# Shaping a minibinder against Arachis FAR1-RELATED SEQUENCE

The target is Protein FAR1-RELATED SEQUENCE from Arachis, possibly a single domain of it: MVAQFKTIYGEAVLTTGLTNLEHSAAEAYMKEIYGLVKKEIQVVVALELIKDRSISTTLIYKVYHNENRDRLYTVMYDRNDKNIKCECKRWNSEEIPCRHMFCVMKQEGYKEIPEKLILKR

The starting minibinder is: QKRKLSMKERFATMERYLDQAEAYKAGKSKVKSGIEMNGNVYEFEGKSDAELAAMLHDVMNADEAQ

This is the structural model for those sequences.
């Protein structure tokens, strides 16, 4: 069985989750953009995630780098429509999901990057 | 003509909204029964968690046509 979660899936799930996202990015983005997205995904290994609070199906996560714990980035995630928004400007400025959004995607078990985050505005 | 809020400004507004909504639901004194954001008034009284979340999403998506 493909490891889902639990001990069998422990370390493999963390690695597989990021590997799945990198594979999804390779299929979704042109080569030049893929390089940038891959770098963003790879940083996730150094990020920590805190479930800050929730209301209804909306979850508020705080994300920080393990070497810079004084700077928290807030990510809003909705389980119902799978909407992910981060306070940093990368998505709005460069139309690439930021590392904090990828951290949330990994936490939520995403196998691929949502199509709405791939489309140019 | 309304000014488009930056994503950082929207998240600051979200934090304020959630703080005030949570305080109102907890019955704390001196907490308003609503909040004004970007020219709109949002009332907390009588709202379910789902309705409060929908109002929050309205703020977070305010630069999109509705």
């Amino acid at each position: 069985m493909v490891a889902q979660f639990k001990t069998i899936y422990g370390e493999a799930v963390l690695t597989t989750g990021l590997t799945n996202l990198e594979h999804s990015a390779a299929e979704a983005y042109m080569k030049e953009i893929y390089g940038l997205v891959k770098k963003e995904i790879q940083v996730v290994v150094a990020l920590e995630l805190i479930k800050d609070r929730s209301i209804s199906t909306t979850l508020i996560y705080k994300v920080y780098h393990n070497e810079n714990r004084d700077r928290l980035y807030t990510v809003m995630y909705d389980r119902n429509d799978k909407n992910i928004k981060c306070e940093c400007k990368r998505w709005n400025s460069e139309e690439i999901p930021c590392r904090h959004m990828f951290c949330v995607m990994k936490q939520e078990g995403y196998k691929e990057i949502p199509e709405k985050l791939i489309l140019k505005r | 003509q309304k000014r488009k809020l930056s994503m950082k400004e929207r998240f600051a507004t979200m934090e304020r909204y959630l703080d005030q909504a949570e305080a109102y639901k907890a019955g704390k004194s001196k907490v308003k029964s609503g909040i004004e954001m970007n020219g709109n008034v949002y009332e907390f009284e009588g709202k379910s968690d789902a309705e409060l979340a929908a109002m929050l999403h309205d703020v977070m998506n305010a630069d999109e046509a509705q």

Every structure and outcome here is a computer prediction, with no laboratory measurement behind it.

## Around target Met76 and Lys85

Variant 1. The starting design is the first template, the best design so far. Its Phe11 lies against target Thr74, Val75, Met76, Lys85, Cys86 and Glu87, and its Asn61 hydrogen-bonds to Lys85. What is Phe11→Met/Asn61→Asp likely to do to binding?

Prediction: Likely diminish it, so the template stays. Asp61 forms a salt bridge with target Lys85, but Met11 misses Val75 and Met76, and binder Met14 also loses Met76. Lost nonpolar packing may outweigh the new charge pair.

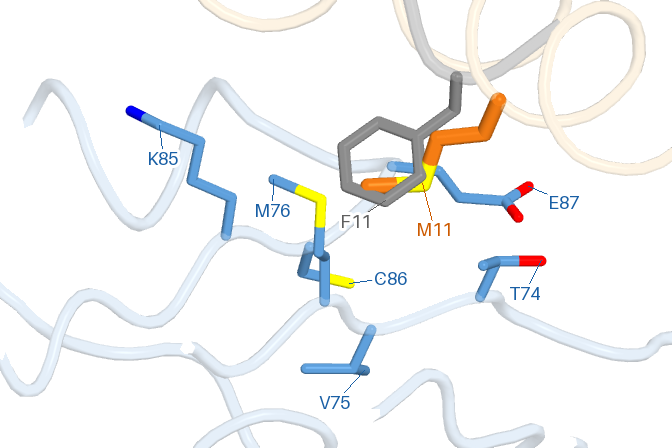
Phe11→Met near target Thr74, Met76 and Glu87, with the old side chain gray, the new one orange and target residues blue. Dashes in these pictures mark polar contacts in a single prediction; the text counts only contacts that most of the models share.

Variant 2. Binder Ala50 grazes target Ser56, while binder Met60 rests on target Met76 and Lys85. Is Ala50→Gln/Met60→Gln predicted to strengthen or weaken binding?

Prediction: Weaken it, and neither mutation is kept. Both glutamines retain the old neighbors, but binder Glu15 loses its salt bridge to target Arg53. A polar amide may also suit Met76 less well than methionine does.

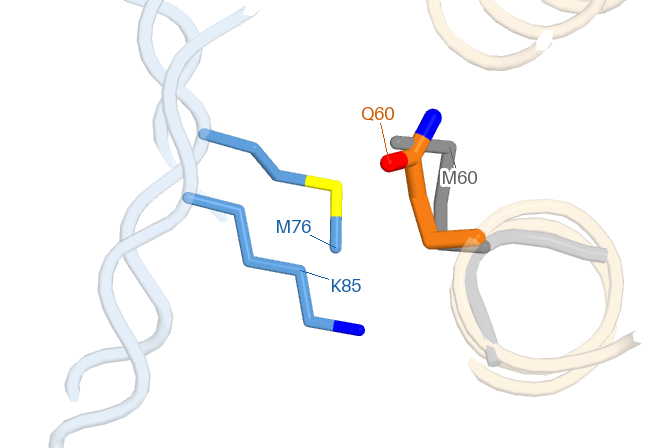
Met60→Gln beside target Met76 and Lys85.

## Target Ile55 and the interface edges

Variant 3. Binder Ala21 has no lasting target contact, and binder Leu52 leans on target Ile55. How would binding shift if the binder took on Ala21→Leu/Leu52→His?

Prediction: It would probably strengthen, and this becomes the template. His52 keeps the Ile55 contact, Leu21 brushes that residue, and binder Leu18 now packs there too. Binder Asn61 gains a hydrogen bond to target Asn83. Fuller burial of nonpolar Ile55 may explain the gain, though neither mutation is tested alone.

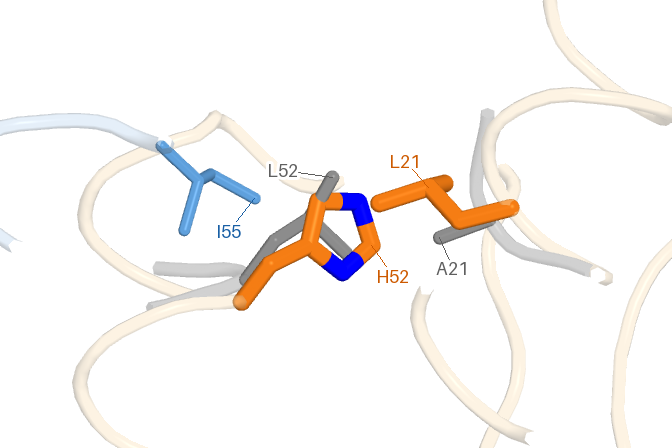
Ala21→Leu/Leu52→His around target Ile55.

Variant 4. Binder Met7 skims target Lys85, Cys86, Glu87 and Asn92, while binder Leu18 nestles against target Arg53, Ile55 and Ile60. How does Met7→Trp/Leu18→Glu bind compared with the template?

Prediction: It is expected to bind far more weakly and is dropped. No reliable bound arrangement emerges. Burying a charge against two isoleucines is plausibly costly, and the bulky tryptophan may contribute.

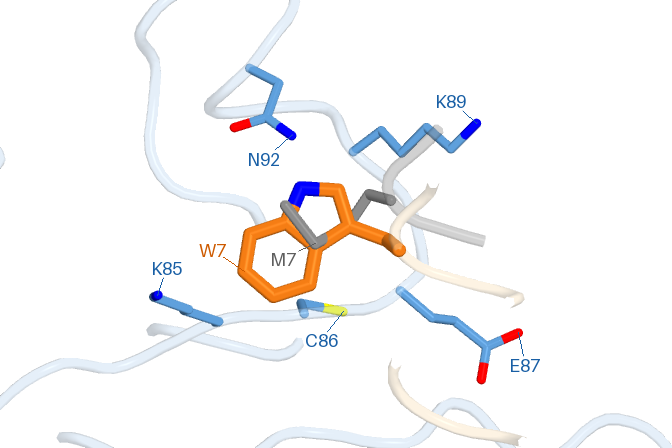
Met7→Trp near target Lys85, Glu87 and Asn92.

Variant 5. Neither binder Arg3, in a loop, nor Ala26, in helix 1, consistently touches the target. Would Arg3→Lys/Ala26→Ser strengthen, weaken or preserve binding?

Prediction: Preserve it, by this estimate, and the template is unchanged. The new residues form no lasting contacts either, so these mild changes probably leave the interface undisturbed.

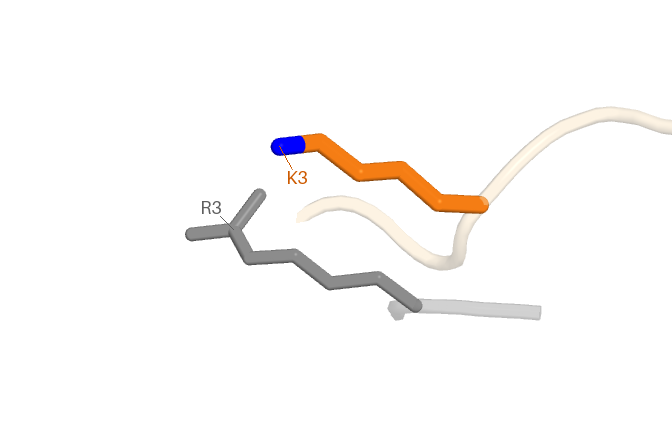
Arg3→Lys, with no target residue close enough to draw.

Variant 6. Binder Ala50 lightly touches target Ser56, and the binder's loop residue Asp63 has no regular target partner. Does Ala50→Lys/Asp63→Ala make the association less stable?

Prediction: No, computed stability is about the same, and the template stays. Lys50 only grazes Ser56, and Ala63 remains unengaged. Binder Asn61 loses its hydrogen bond to target Asn83, and binder Glu64 its salt bridge to target Lys85, suggesting that both links are dispensable.

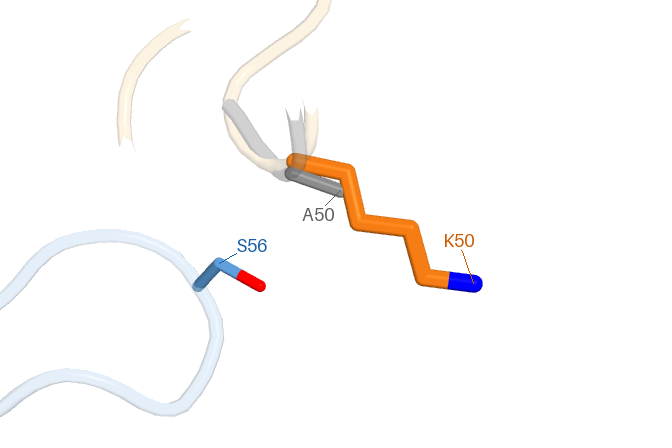
Ala50→Lys beside target Ser56.

## Across the target's strands

Variant 7. Binder Met60 covers target Met76, and binder Asn61 hydrogen-bonds to target Asn83 and Lys85. What is Met60→Asn/Asn61→Tyr likely to do to binding?

Prediction: Likely diminish it, so both mutations are discarded. Asn60 still meets Met76. Tyr61 keeps the bond to Asn83 but lies against Lys85 without hydrogen-bonding to it. As in variant 2, an amide at position 60 may be a poor substitute for a nonpolar side chain.

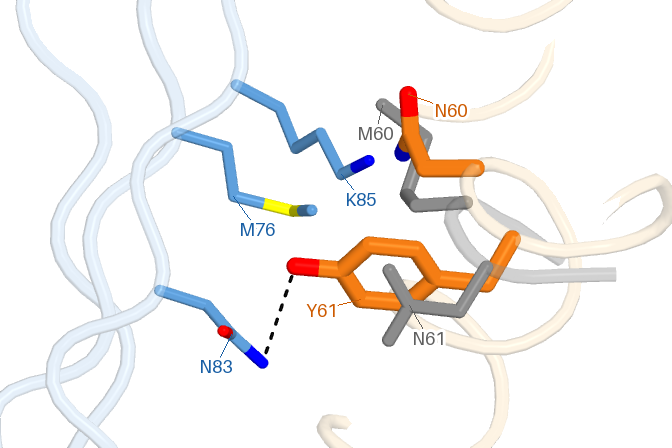
Met60→Asn/Asn61→Tyr with target Met76, Asn83 and Lys85.

Variant 8. Binder Leu18 sits against target Arg53, Ile55 and Ile60. Binder Ala53 and Leu56 both skim Ile55, with Ala53 also brushing target Ser56 and Thr58. Is Leu18→Gln/Ala53→Phe/Leu56→Ile predicted to strengthen or weaken binding?

Prediction: Weaken it greatly, and the template stands. The binder cannot be placed with confidence, so contacts offer no explanation. Polarity at position 18 is one suspect, and crowding by Phe53 is another.

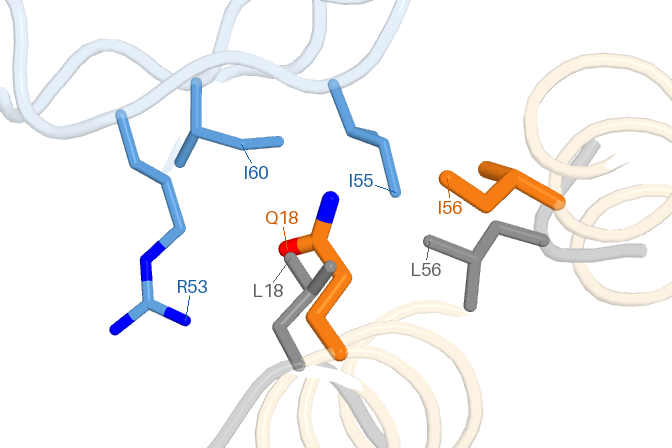
Leu18→Gln/Leu56→Ile near target Arg53, Ile55 and Ile60.

Variant 9. Binder Leu18 contacts target Arg53, Ile55 and Ile60, while binder Glu64 forms a salt bridge with target Lys85. How would binding shift with Leu18→Gln/Glu64→Asp?

Prediction: It would likely weaken sharply, and the variant is set aside. Gln18 touches and hydrogen-bonds to target Arg53 but leaves both isoleucines, and binder Glu15 loses its bridge to that arginine. The shorter Asp64 no longer holds Lys85. Since variant 6 tolerates losing the Lys85 bridge, lost nonpolar packing at position 18 is the likelier cause.

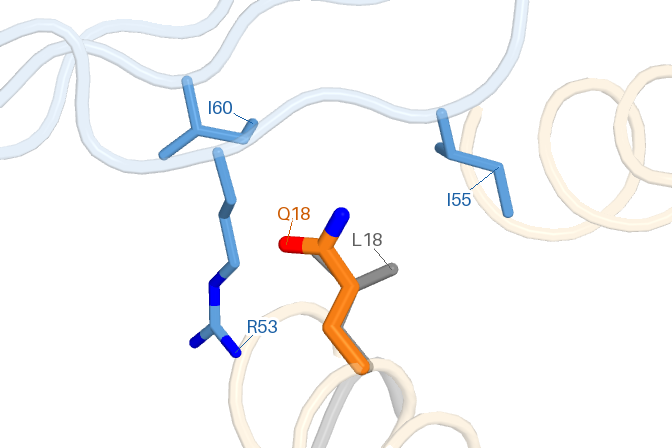
Leu18→Gln with target Arg53, Ile55 and Ile60.

Variant 10. Binder Met7 lies loosely near target Glu87, and binder Leu18 covers target Arg53, Ile55 and Ile60. Binder His57 hydrogen-bonds to target Thr58 and rests on Met76 and Asp78. How does Met7→Ser/Leu18→Trp/His57→Met bind compared with the template?

Prediction: More weakly, as modelled, so it is not adopted. Ser7 hydrogen-bonds to the Glu87 backbone, and Trp18 adds target Ser54 and Thr58 to leucine's partners. However, Met57 meets target Met76 and Asn83 without the Thr58 bond, and binder Glu15 again loses its bridge to target Arg53. Broader packing may not repay those polar losses.

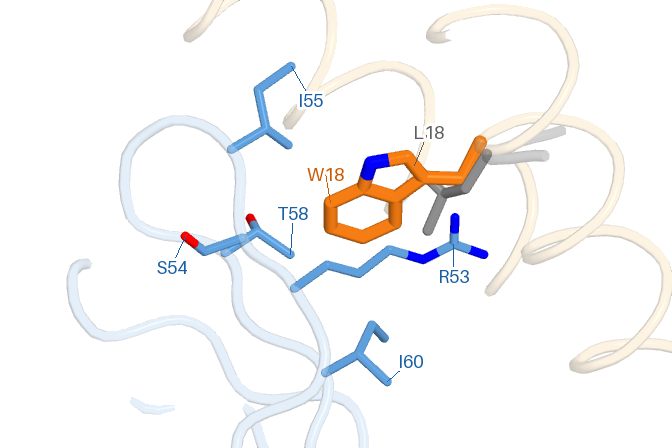
Leu18→Trp among target Arg53, Ser54, Ile55, Thr58 and Ile60.

Variant 11. Binder Met14 presses on target Ile60 and Met76, and binder Asp49 on target Ile55. Would Met14→Phe/Asp49→Phe strengthen, weaken or preserve binding?

Prediction: Weaken it severely, by this estimate, and the template remains. No trustworthy complex emerges. Although the target partners are nonpolar, rigid rings may not fit where a flexible methionine and a small aspartate do.

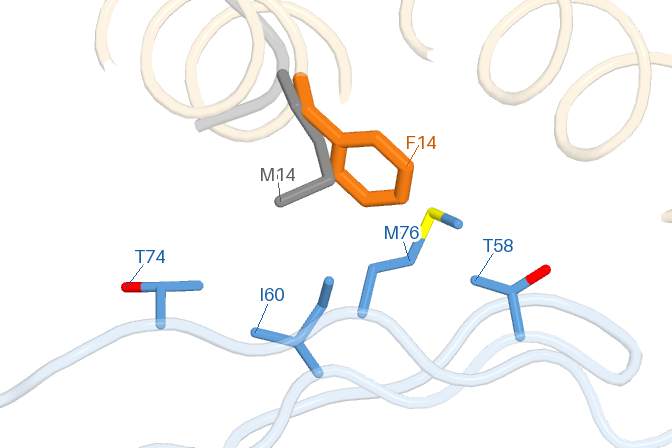
Met14→Phe near target Thr58, Ile60, Thr74 and Met76.

Variant 12. Binder Thr13 makes no persistent target contact, while binder Leu18 meets target Arg53, Ile55 and Ile60. Does Thr13→Asn/Leu18→Met make the association less stable?

Prediction: No, it is predicted to become more stable, and this is the new template. Asn13 stays unengaged, and Met18 keeps Arg53 and Ile55 but not Ile60. Binder Met14 also loses target Met76, so the contacts do not explain the gain. Methionine may offer a more adaptable fit while keeping position 18 nonpolar.

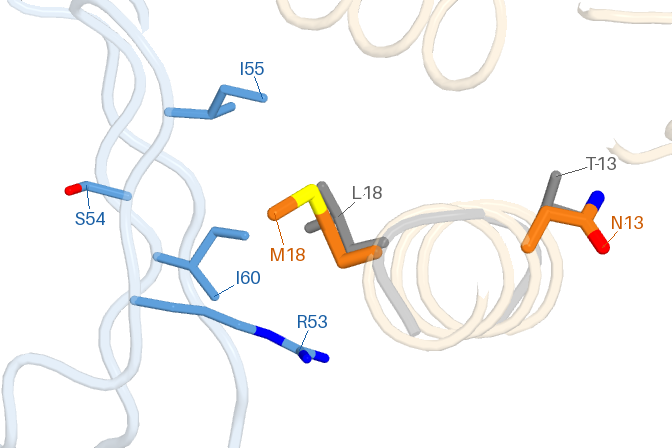
Thr13→Asn/Leu18→Met with target Arg53, Ser54, Ile55 and Ile60.

## The strands and their flanking loops

Variant 13. Binder Phe11 spans target Thr74 to Met76 and Lys85 to Glu87, and binder Met14 touches target Ile60. Binder Ala53 just reaches target Ile55, Ser56 and Thr58. What is Phe11→Met/Met14→Ala/Ala53→Arg likely to do to binding?

Prediction: Likely enhance it, and all three mutations enter the template. The binder's new Arg53 forms salt bridges with target Asp78 and Asp81, hydrogen-bonds to Thr57 and lies along Ser56. Met11 retains all of phenylalanine's partners except Lys85, and Ala14 grazes target Met76. Binder Met18 reaches target Ile60, while binder Asp49 and His52 leave target Ile55.

Pairing a long, positive side chain with the acidic patch is a plausible source of the gain, though it is not isolated. Met11 also appears in the unfavorable variant 1, so its value may depend on the accompanying mutations.

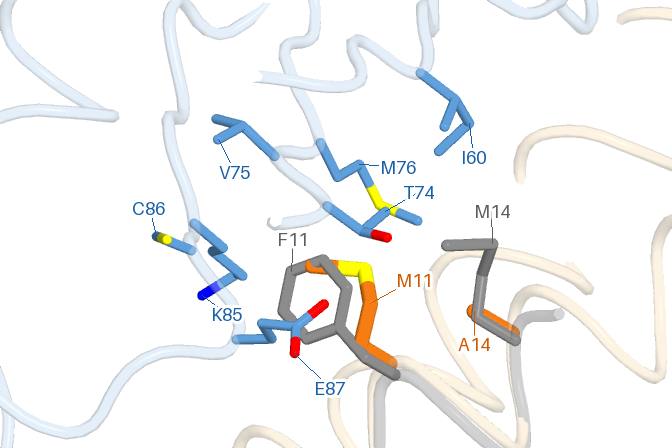
Phe11→Met/Met14→Ala near target Ile60, Thr74, Met76 and Glu87.

Variant 14. Binder Glu22 lies against target Arg53 in a salt bridge, binder Leu56 rests on target Thr58 and Met76, and binder Asn61 brushes target Lys85. Is Glu22→Ser/Leu56→Tyr/Asn61→Gln predicted to strengthen or weaken binding?

Prediction: Weaken it greatly, so the template is retained. The bound geometry is too uncertain to read. Serine cannot supply glutamate's charge, and tyrosine may be too large for leucine's space.

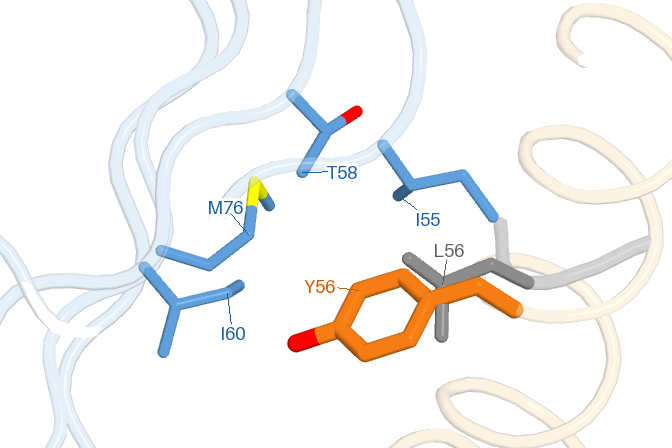
Leu56→Tyr near target Ile55, Thr58, Ile60 and Met76.

Variant 15. Binder Met7 leans on target Glu87, while binder Leu21 and Asn61 lightly touch target Ile55 and Lys85, respectively. How would binding shift with Met7→Glu/Leu21→Phe/Asn61→Ala?

Prediction: It would likely become much weaker, and none of these is kept. Glu7 still lies against Glu87, Phe21 settles on Ile55, and Ala61 has no lasting contact. Binder Met11 loses target Val75, and binder Arg53 no longer packs against target Ser56. Placing one acidic residue beside another may be unfavorable, though the lost packing could matter too.

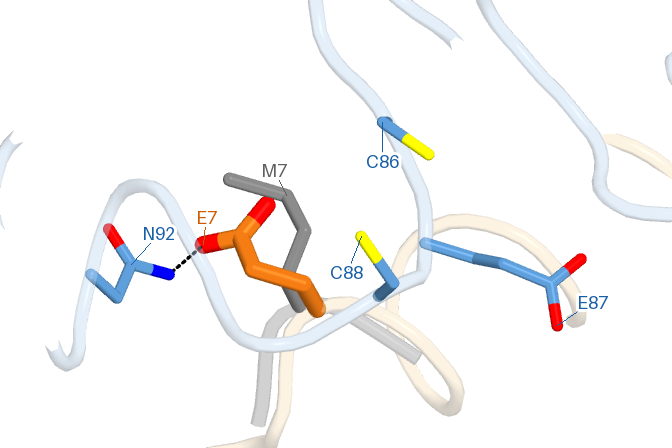
Met7→Glu beside target Cys86, Glu87, Cys88 and Asn92.

Variant 16. Binder Met7 contacts target Glu87, and binder His57 hydrogen-bonds to target Thr58 while resting on Asp78. How does Met7→Ala/His57→Phe bind compared with the template?

Prediction: It is expected to bind far more weakly and is dropped. No dependable placement is found. Phenylalanine cannot make histidine's hydrogen bond and would put a nonpolar ring beside a carboxylate, while alanine offers little packing. Either change could be responsible.

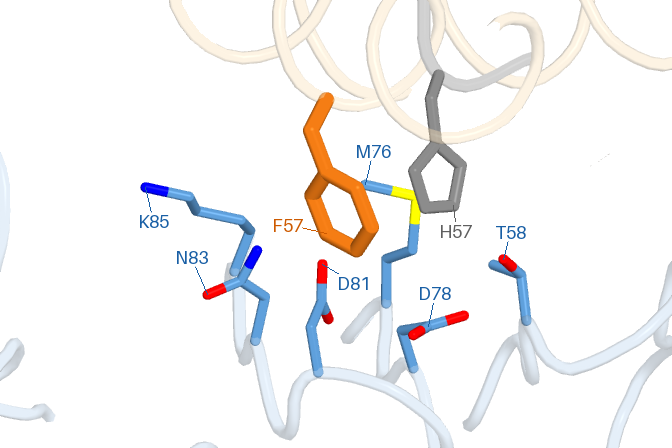
His57→Phe near target Thr58, Met76 and Asp78.

## What this target wants from a binder

The best design overall is variant 13, predicted to bind far better than the start. It carries Phe11→Met/Thr13→Asn/Met14→Ala/Leu18→Met/Ala21→Leu/Leu52→His/Ala53→Arg, and its interface is modelled with confidence.

Its sequence is: QKRKLSMKERMANAERYMDQLEAYKAGKSKVKSGIEMNGNVYEFEGKSDAEHRAMLHDVMNADEAQ

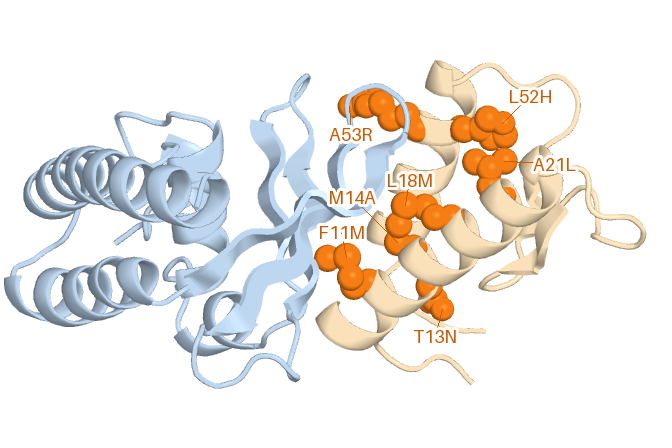
The final complex, with the target pale blue, the binder pale orange and side chains that differ from the start as orange spheres.

The predictions favor nonpolar side chains of moderate size across the target's strands. On binder helix 1, Met11 covers the patch around target Val75 and Cys86, and Met18 meets target Arg53, Ile55 and Ile60. On helix 2, Leu56 and Met60 share target Met76. At the edge, binder Met7 seems worth keeping against target Glu87.

Around this core, they favor matched polar partners. Binder Glu15, Asp19 and Glu22 pair with target Arg53, and Glu15 also with target Lys62. The binder's own Arg53 pairs with target Asp78 and Asp81, while its His57 hydrogen-bonds to target Thr58.

Because mutations always come in groups, the warnings are inferences. The predictions argue against glutamate or glutamine at binder position 18, amides at 60, an acid at 7, aromatic bulk at 14, 49, 53 or 56, and nonpolar replacements for His57. An added contact is not enough when the same variant gives up core packing or a well-placed polar bond.